Q: The target is the bacterial cysteine-rich CWC protein, possibly a single domain of it: MIELKSTLTCPECGHKVTNTMPTDACQYFFDCPGCGALLKPLPGDCCVYCSYGTVPCPPVQEDAGCCNTKET

The starting binder is an antibody Fv: VH: EVKLVESGGDLVKPGGSLKLSCAASGFTFRFSIMSWVRQTPDKRLEWVATIMDYSNNTYYPDSVKGRFTISRDNAKNTLYLQMSSLKSEDTAMYYCARADVETGGILDYWGQGTTVTVSS VL: DIELTQSPSSLTVTAGEKVTMSCKSSQSLYDKLDNKNYLTWYQQKPGQPPKLLIYWASTRHSGVPDRFTGSGSGRDFTLTISSVQAEDLAVYYCQNFDIRSPTFGAGTKLELK

This is the structural model for those sequences.
């Protein structure tokens, strides 16, 4: 079962937001509504939910690895 | 192979409108962040617009904010730039470019461009 | 907005010579989170679109010859071509790659004698 909700904690201001994650994508950038900072993953992570969320993005939960824009 | 093909460039009068298209293939378009960048006759490069991959978030410099709208149709793998209230300083070659998220937004592939001329 | 100042505006050299050009930023491009400088170099040959050359200040894009070296950090960056070839005739642009507000330098034109 894939968890679709994840709570992001902004590393800059501590603002928390719970979002429904896309099921077949990895979100790389996130505009923090609390402070306006543009979040990106920590080194080694491929999405903001993997870095700052309570639950990683759906593709990572499925052990499918990170999404990318490269050739399919 | 990645392919970006711009179209819709034309000669328009000041105050006019124009819609540019960029047909994309060879990559997963819906996962990509896309940008428009223009090159003016003096060869300066100027960023024009960015649209995020799965949100409606769009970003513009002050020089075009309120006049230009970037949009996408993921079902057609097509990026758009709607331009209105055109000025002579909007004369440029307009490039469609893909932003590589793994490097933090580098424009790693550019199309060949389409020319917009704004002249009375 | 971040301003990028490139110098010189043009260079004329003989094939085989070493070329150095500068890009200076009004603000630091160093990101403490990932320890990277977010500065990109593009090459634009006549009649072609810009082509990615170097990213993260010093990482060569795939297929770029090792005669191209990017260096610098913070606000001061340098592109060096160790032995200029005829095919290197181009304008070289630096860019910060803040995805929400990228800016470009005015370019350095490389010409061969």
């Amino acid at each position: 079962m894939i968890e679709l909700k994840s709570t992001l904690t902004c590393p800059e201001c501590g603002h928390k937001v719970t979002n429904t994650m896309p099921t077949d994508a990895c979100q790389y950038f996130f505009d923090c509504p609390g402070c306006g900072a543009l979040l990106k993953p920590l080194p080694g992570d491929c999405c903001v939910y993997c870095s700052y969320g309570t639950v990683p993005c759906p593709p990572v939960q499925e052990d499918a690895g990170c999404c990318n824009t490269k050739e399919t | 192979e990645v392919k970006l093909v711009e179209s819709g460039g034309d000669l328009v009068k000041p105050g006019g409108s124009l819609k540019l298209s960029c047909a994309a293939s060879g990559f997963t378009f819906r996962f990509s962040i896309m940008s428009w960048v223009r090159q003016t006759p003096d060869k300066r490069l100027e960023w024009v617009a960015t649209i995020m991959d799965y949100s409606n978030n769009t970003y513009y410099p002050d020089s075009v904010k309120g006049r230009f709208t970037i949009s996408r149709d993921n079902a057609k793998n097509t990026l758009y730039l709607q331009m209105s209230s055109l000025k002579s300083e909007d004369t440029a070659m307009y490039y469609c470019a893909r932003a590589d998220v793994e490097t933090g937004g580098i424009l790693d592939y550019w199309g060949q461009g389409t020319t917009v001329t704004v002249s009375s | 907005d971040i301003e990028l100042t490139q110098s010189p505006s043009s260079l004329t050299v003989t094939a085989g010579e070493k070329v150095t050009m500068s890009c200076k930023s009004s603000q630091s491009l160093y990101d403490k989170l990932d320890n990277k400088n977010y500065l990109t170099w593009y090459q634009q040959k006549p009649g072609q679109p810009p082509k990615l050359l170097i990213y993260w200040a010093s990482t060569r894009h795939s297929g770029v010859p090792d005669r191209f070296t990017g260096s610098g950090s913070g606000r001061d960056f340098t592109l060096t071509i160790s032995s200029v070839q005829a095919e290197d005739l181009a304008v070289y642009y630096c860019q910060n790659f803040d995805i929400r507000s990228p800016t470009f330098g005015a370019g350095t034109k490389l010409e061969l004698k």

How does it sit on the target?

A: All structures and outcomes here are computational predictions, not assay measurements. Numbering is sequential along each chain; HC and LC mark the binder's heavy and light chains, and residues without either label are the target's.

HC I33, HC M52 and LC I99 surround target F29, while HC V101 rests on Y28. Target D31 takes hydrogen bonds from HC N57 and HC Y59 and a salt bridge from LC R100. Further salt bridges join LC D31 and LC D34 to K40, HC R30 to D24, and HC D100 and HC D108 to K70.

Q: What do HC T28→L, HC F31→H, HC M52→Q and HC S55→T do together?

A: Predicted binding is improved, and this variant becomes the parent sequence, the base for further changes. In CDR-H1, HC L28 turns a glancing contact into packing and a backbone hydrogen bond with E71. HC H31 trades phenylalanine's broad packing for contact with T69 and a hydrogen bond to the D24 backbone. In CDR-H2, HC Q52 loosens the contact with F29, and HC T55 just reaches Q27. HC E102 also gains a salt bridge to K70. No single change can take the credit.

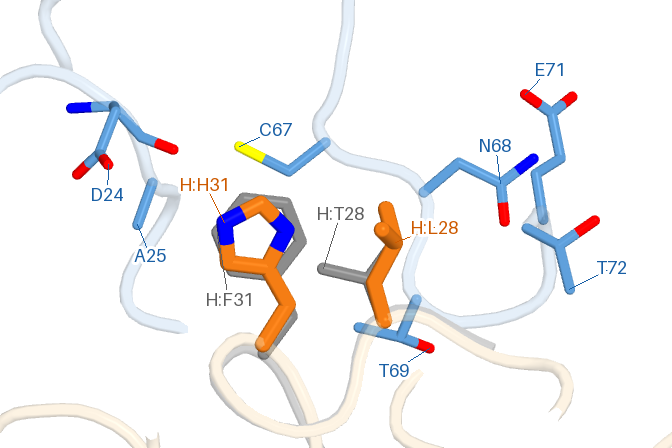
HC F31→H and HC T28→L, with old side chains gray, new ones orange, and target residues including D24, T69 and E71 blue. Here and below, any dashes link polar atoms that lie close in one sampled model; the description keeps to bonds found in a majority of the models.

Q: What about HC Y59→V, HC G104→Y, LC L33→I and LC R100→E?

A: The predicted effect is strongly negative. No reliable pose emerges, so the cause is an inference: valine cannot keep HC Y59's hydrogen bond to target D31, and LC E100 would face that aspartate with a like charge. The other two changes may also contribute.

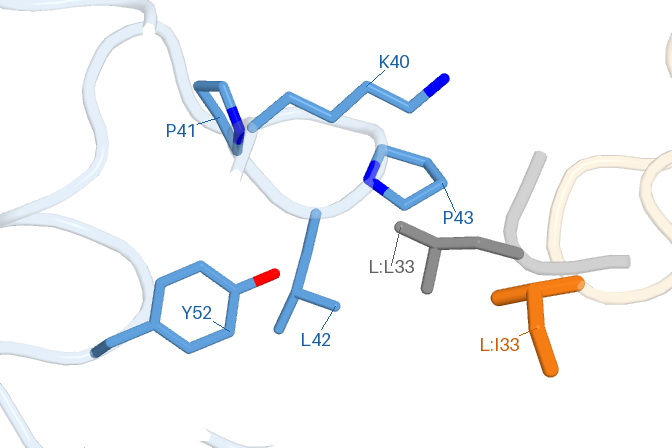
LC L33→I, laid onto the parent's pose, near target K40, L42 and P43.

Q: And HC N56→S, HC V101→P, LC L33→I and LC Y38→R?

A: This variant is expected to be a weaker binder. Proline gives up HC V101's packing on Y28, LC I33 moves from L42 and P43 to K40, and LC R38 loses tyrosine's hydrogen bond to K40. HC position 56 stays off the target. Lost nonpolar packing may matter, but the changes cannot be separated.

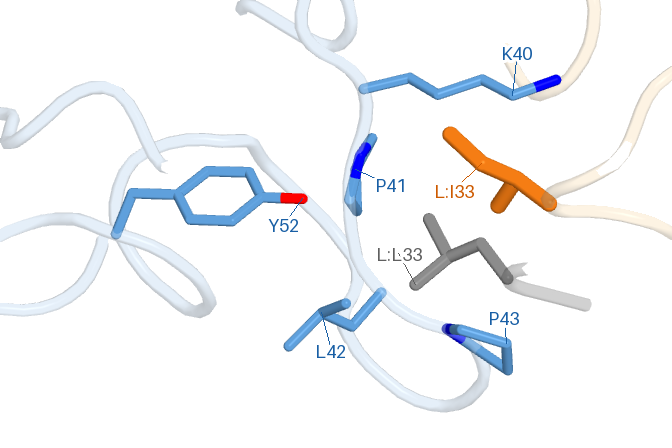
LC L33→I beside target K40, L42 and P43.

Q: How does HC D100→L fare?

A: It is predicted to be damaging. This CDR-H3 aspartate forms a salt bridge with K70, which uncharged leucine cannot do. That loss is the likely cause, although the variant's placement is uncertain.

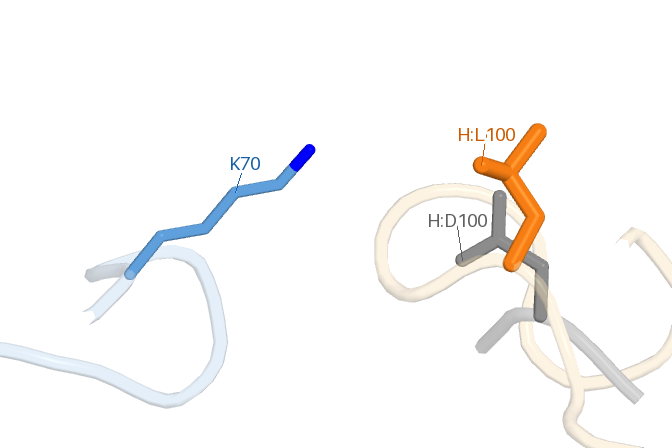
HC D100→L with target K70.

Q: What happens with LC L33→D?

A: Predicted binding is reduced. The CDR-L1 leucine lies against nonpolar L42 and P43, whereas aspartate ends up near the negative E12, probably exchanging useful packing for repulsion. The links from HC N57 to target D31 and from HC E102 to K70 also disappear.

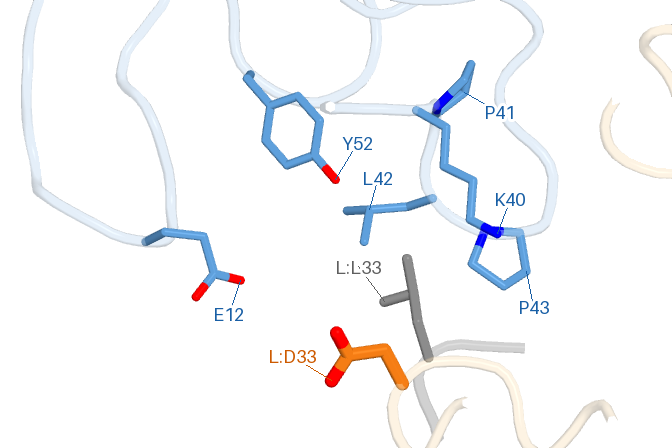
LC L33→D with target E12, L42 and P43.

Q: What does HC H31→L do?

A: The predicted effect is negative. Histidine touches T69 and hydrogen bonds to the D24 backbone; leucine instead leans on C67. Despite some new contacts nearby, HC N57 loses its bond to target D31. A ring capable of hydrogen bonding seems to suit this spot better than leucine.

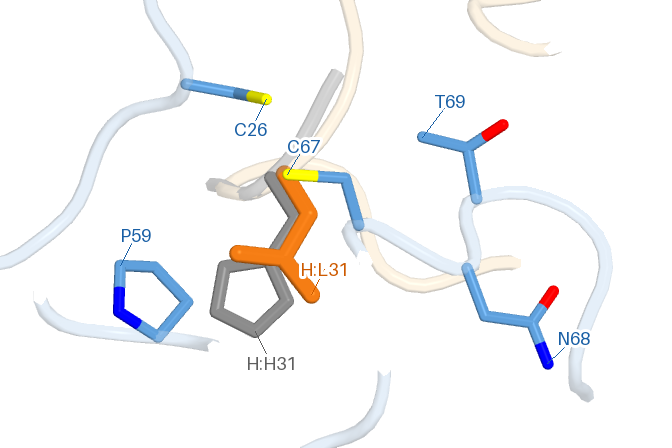
HC H31→L, with the old binder laid onto the new pose, near target C67, N68 and T69.

Q: And HC F27→Q?

A: A weaker binder is expected. The phenylalanine only brushes the target from T69 to T72, and glutamine makes no lasting contact. Such light contacts explain little; the ring may help support CDR-H1.

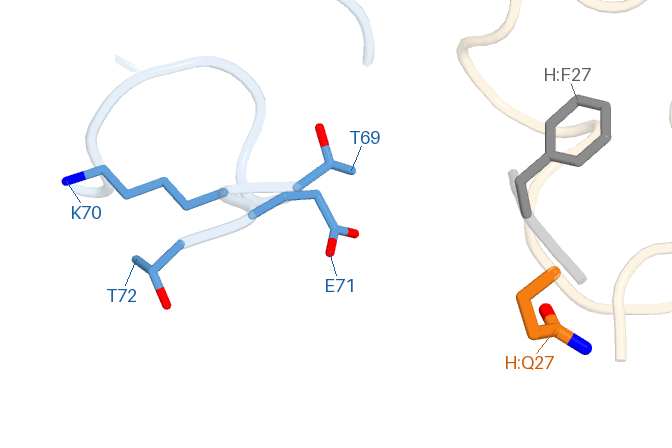
HC F27→Q near target T69, K70, E71 and T72.

Q: What comes of HC Y59→F, HC G104→A, HC D108→E and LC I99→L?

A: Together they are predicted to be severely damaging, and the complex cannot be modelled reliably. Each looks conservative, yet HC F59 lacks the hydroxyl for bonding to target D31, and LC L99 reshapes a side chain that fits against F29 and L38. HC G104 and HC D108 only graze the target in the parent sequence. Which change matters most is unresolved.

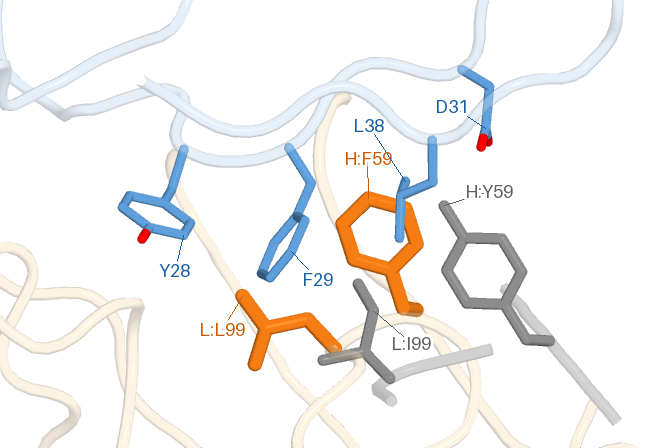
LC I99→L and HC Y59→F with target Y28, F29, D31 and L38.

Q: What about HC Q52→F?

A: Predicted binding is reduced. Glutamine lightly touches target F29 and D31, and a rigid ring may crowd that space, though there is no dependable pose to confirm it.

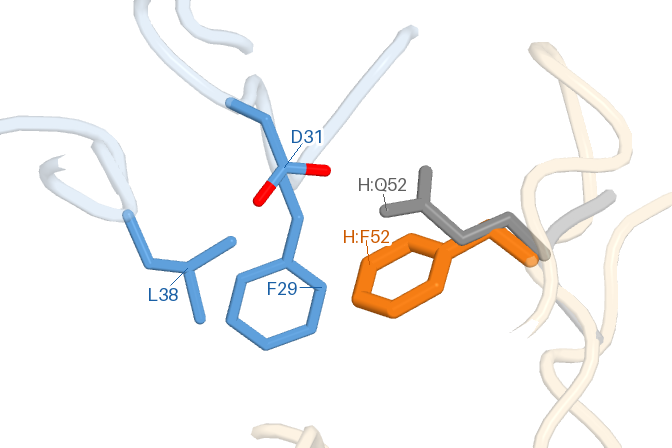
HC Q52→F, laid onto the parent's pose, with target F29, D31 and L38.

Q: How does LC R100→L turn out?

A: It is expected to be a much weaker binder, with no trustworthy placement. This CDR-L3 arginine forms a salt bridge with target D31, hydrogen bonds to the G36 backbone and lies along L38. Leucine could offer only the packing, which suggests that the polar interactions are important.

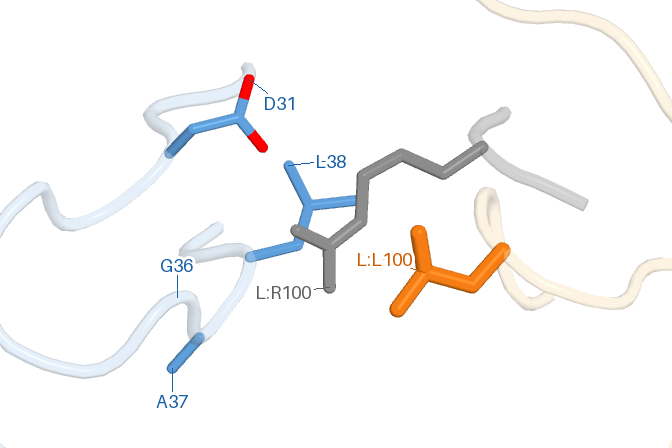
LC R100→L with target D31, G36 and L38.

Q: And HC G26→S, HC Y54→K, HC R98→Y and LC I99→F?

A: The predicted effect is negative, and the pose shifts. LC F99 reaches Y28 and K40 as well as F29 and L38, but HC K54 loses tyrosine's packing on P22 and A25. The faint contacts at HC positions 26 and 98 dwindle. HC D100's salt bridge to K70 and LC L33's contact with L42 also go, so the losses apparently outweigh the gains.

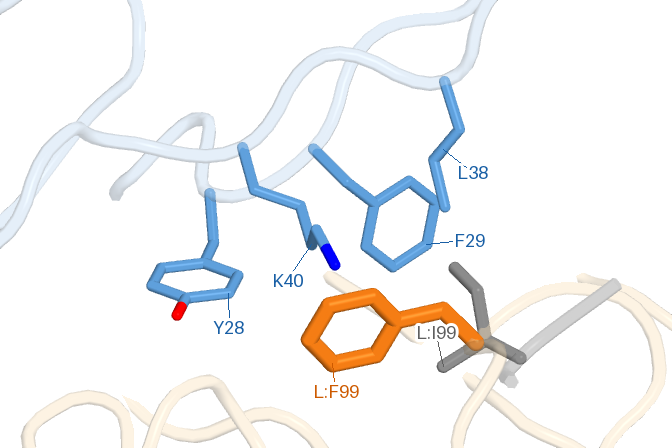
LC I99→F with target Y28, F29, L38 and K40.

Q: What does HC D53→P do?

A: It is predicted to be advantageous and joins the parent sequence. Aspartate only grazes C26, and proline has no lasting target contact, but HC H31 now packs against D24 and HC Y54 against Q27. Proline restricts the backbone and may hold CDR-H2 in a favorable shape.

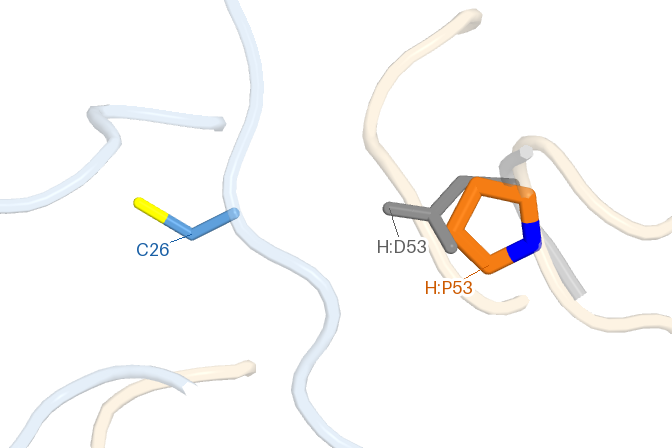
HC D53→P near target C26.

Q: What happens with HC Q52→R?

A: Predicted binding is sharply reduced. In the current parent sequence, glutamine rests against F29. The longer, charged arginine may not fit there, though its own contacts cannot be modelled with confidence.

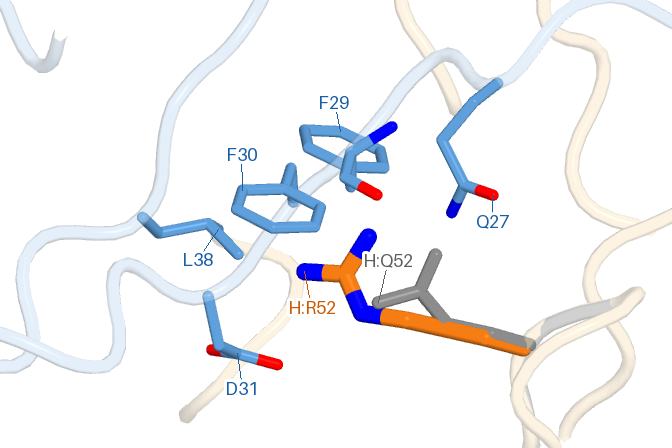
HC Q52→R, laid onto the parent's pose, with target Q27, F29 and D31.

Q: And HC A99→I?

A: The predicted effect is positive, and the change is kept. Neither side chain makes a steady contact with the target, so any influence is probably indirect, perhaps through the shape of CDR-H3. HC Q52 gains a hydrogen bond to the F29 backbone, while HC D108 loses its salt bridge to K70.

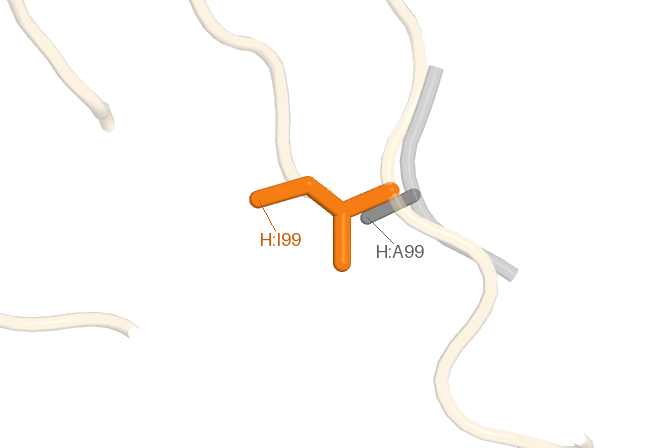
HC A99→I, with no target residue close enough to draw.

Q: How does HC Q52→Y fare?

A: It is predicted to be highly damaging, leaving the pose uncertain. Glutamine now hydrogen bonds to Q27 and the F29 backbone while packing against F29. As with phenylalanine and arginine, the bulkier side chain probably fits this site poorly.

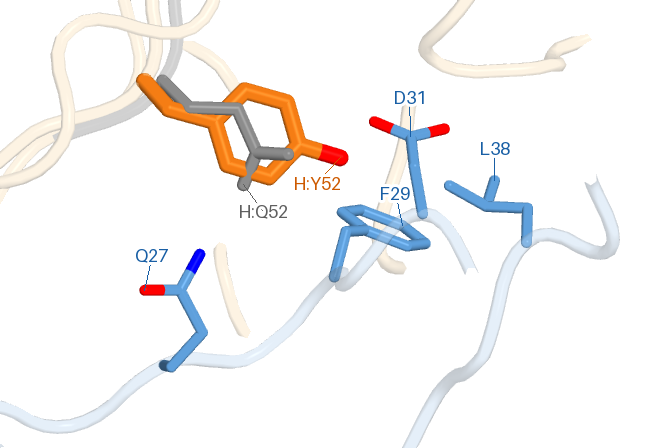
HC Q52→Y, laid onto the parent's pose, with target Q27, F29 and D31.

Q: What about LC Y38→G?

A: This variant is expected to be a stronger binder and becomes the parent sequence. Glycine gives up tyrosine's hydrogen bond to K40, and LC F97 loses its packing on F29. The contacts show only losses and do not explain the gain.

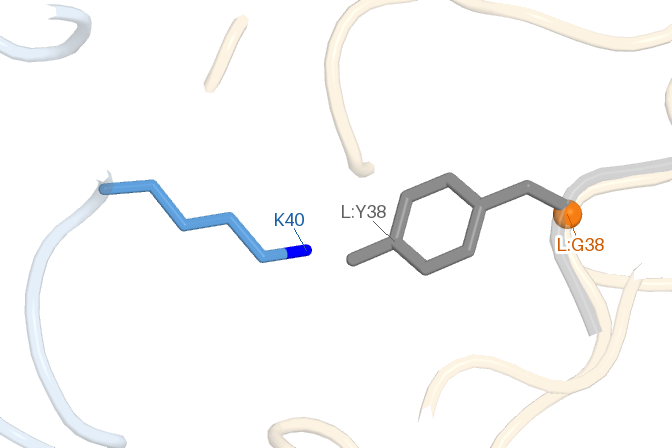
LC Y38→G with target K40.

Q: And HC G26→Q?

A: Predicted binding is essentially unchanged, so the parent sequence keeps glycine. Both residues merely skim K70 and T72, suggesting that this edge of CDR-H1 contributes little.

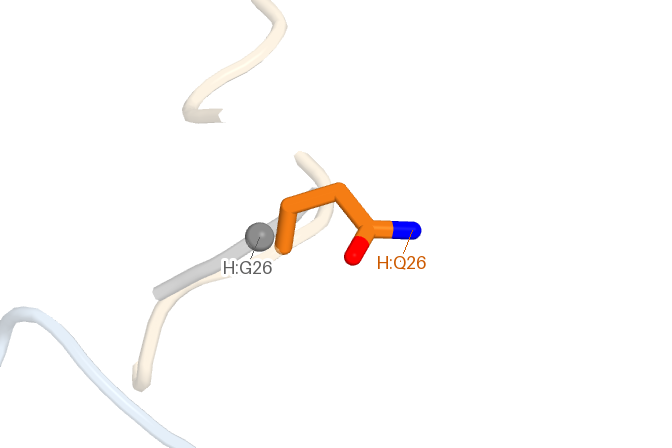
HC G26→Q, with no target residue close enough to draw.

Q: Which design is best overall?

A: It carries HC T28→L, HC F31→H, HC M52→Q, HC D53→P, HC S55→T, HC A99→I and LC Y38→G. Its interface is modelled with confidence, and predicted binding is greatly improved over the start.

Its sequence is: VH: EVKLVESGGDLVKPGGSLKLSCAASGFLFRHSIMSWVRQTPDKRLEWVATIQPYTNNTYYPDSVKGRFTISRDNAKNTLYLQMSSLKSEDTAMYYCARIDVETGGILDYWGQGTTVTVSS VL: DIELTQSPSSLTVTAGEKVTMSCKSSQSLYDKLDNKNGLTWYQQKPGQPPKLLIYWASTRHSGVPDRFTGSGSGRDFTLTISSVQAEDLAVYYCQNFDIRSPTFGAGTKLELK

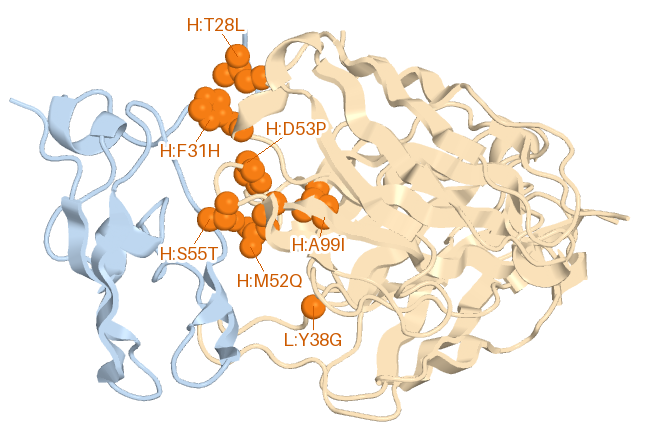
The final complex, with the target pale blue, the binder pale orange and side chains that differ from the start as orange spheres.

Q: What does this target want from a binder?

A: The predictions favor nonpolar packing around Y28, F29 and L38, supplied by HC I33, HC V101 and LC I99, with a slim, hydrogen-bonding glutamine at HC position 52. They favor a positive partner for target D31 at LC R100, alongside hydrogen bond donors at HC N57 and HC Y59. Acidic side chains meet the target's lysines: HC D100 and HC E102 at K70, and LC D31 and LC D34 at K40. Around the edges, the favored design keeps nonpolar LC L33 on L42 and P43, HC H31 by D24 and T69, and aromatic rings at HC F27 and HC Y54.

The predictions argue against aromatic residues or arginine at HC position 52, an acid at LC position 33, and leucine in place of HC H31, HC D100 or LC R100. They also favor HC P53, HC I99 and LC G38, none of which steadily touches the target, so loop positions beside the contact residues deserve attention too.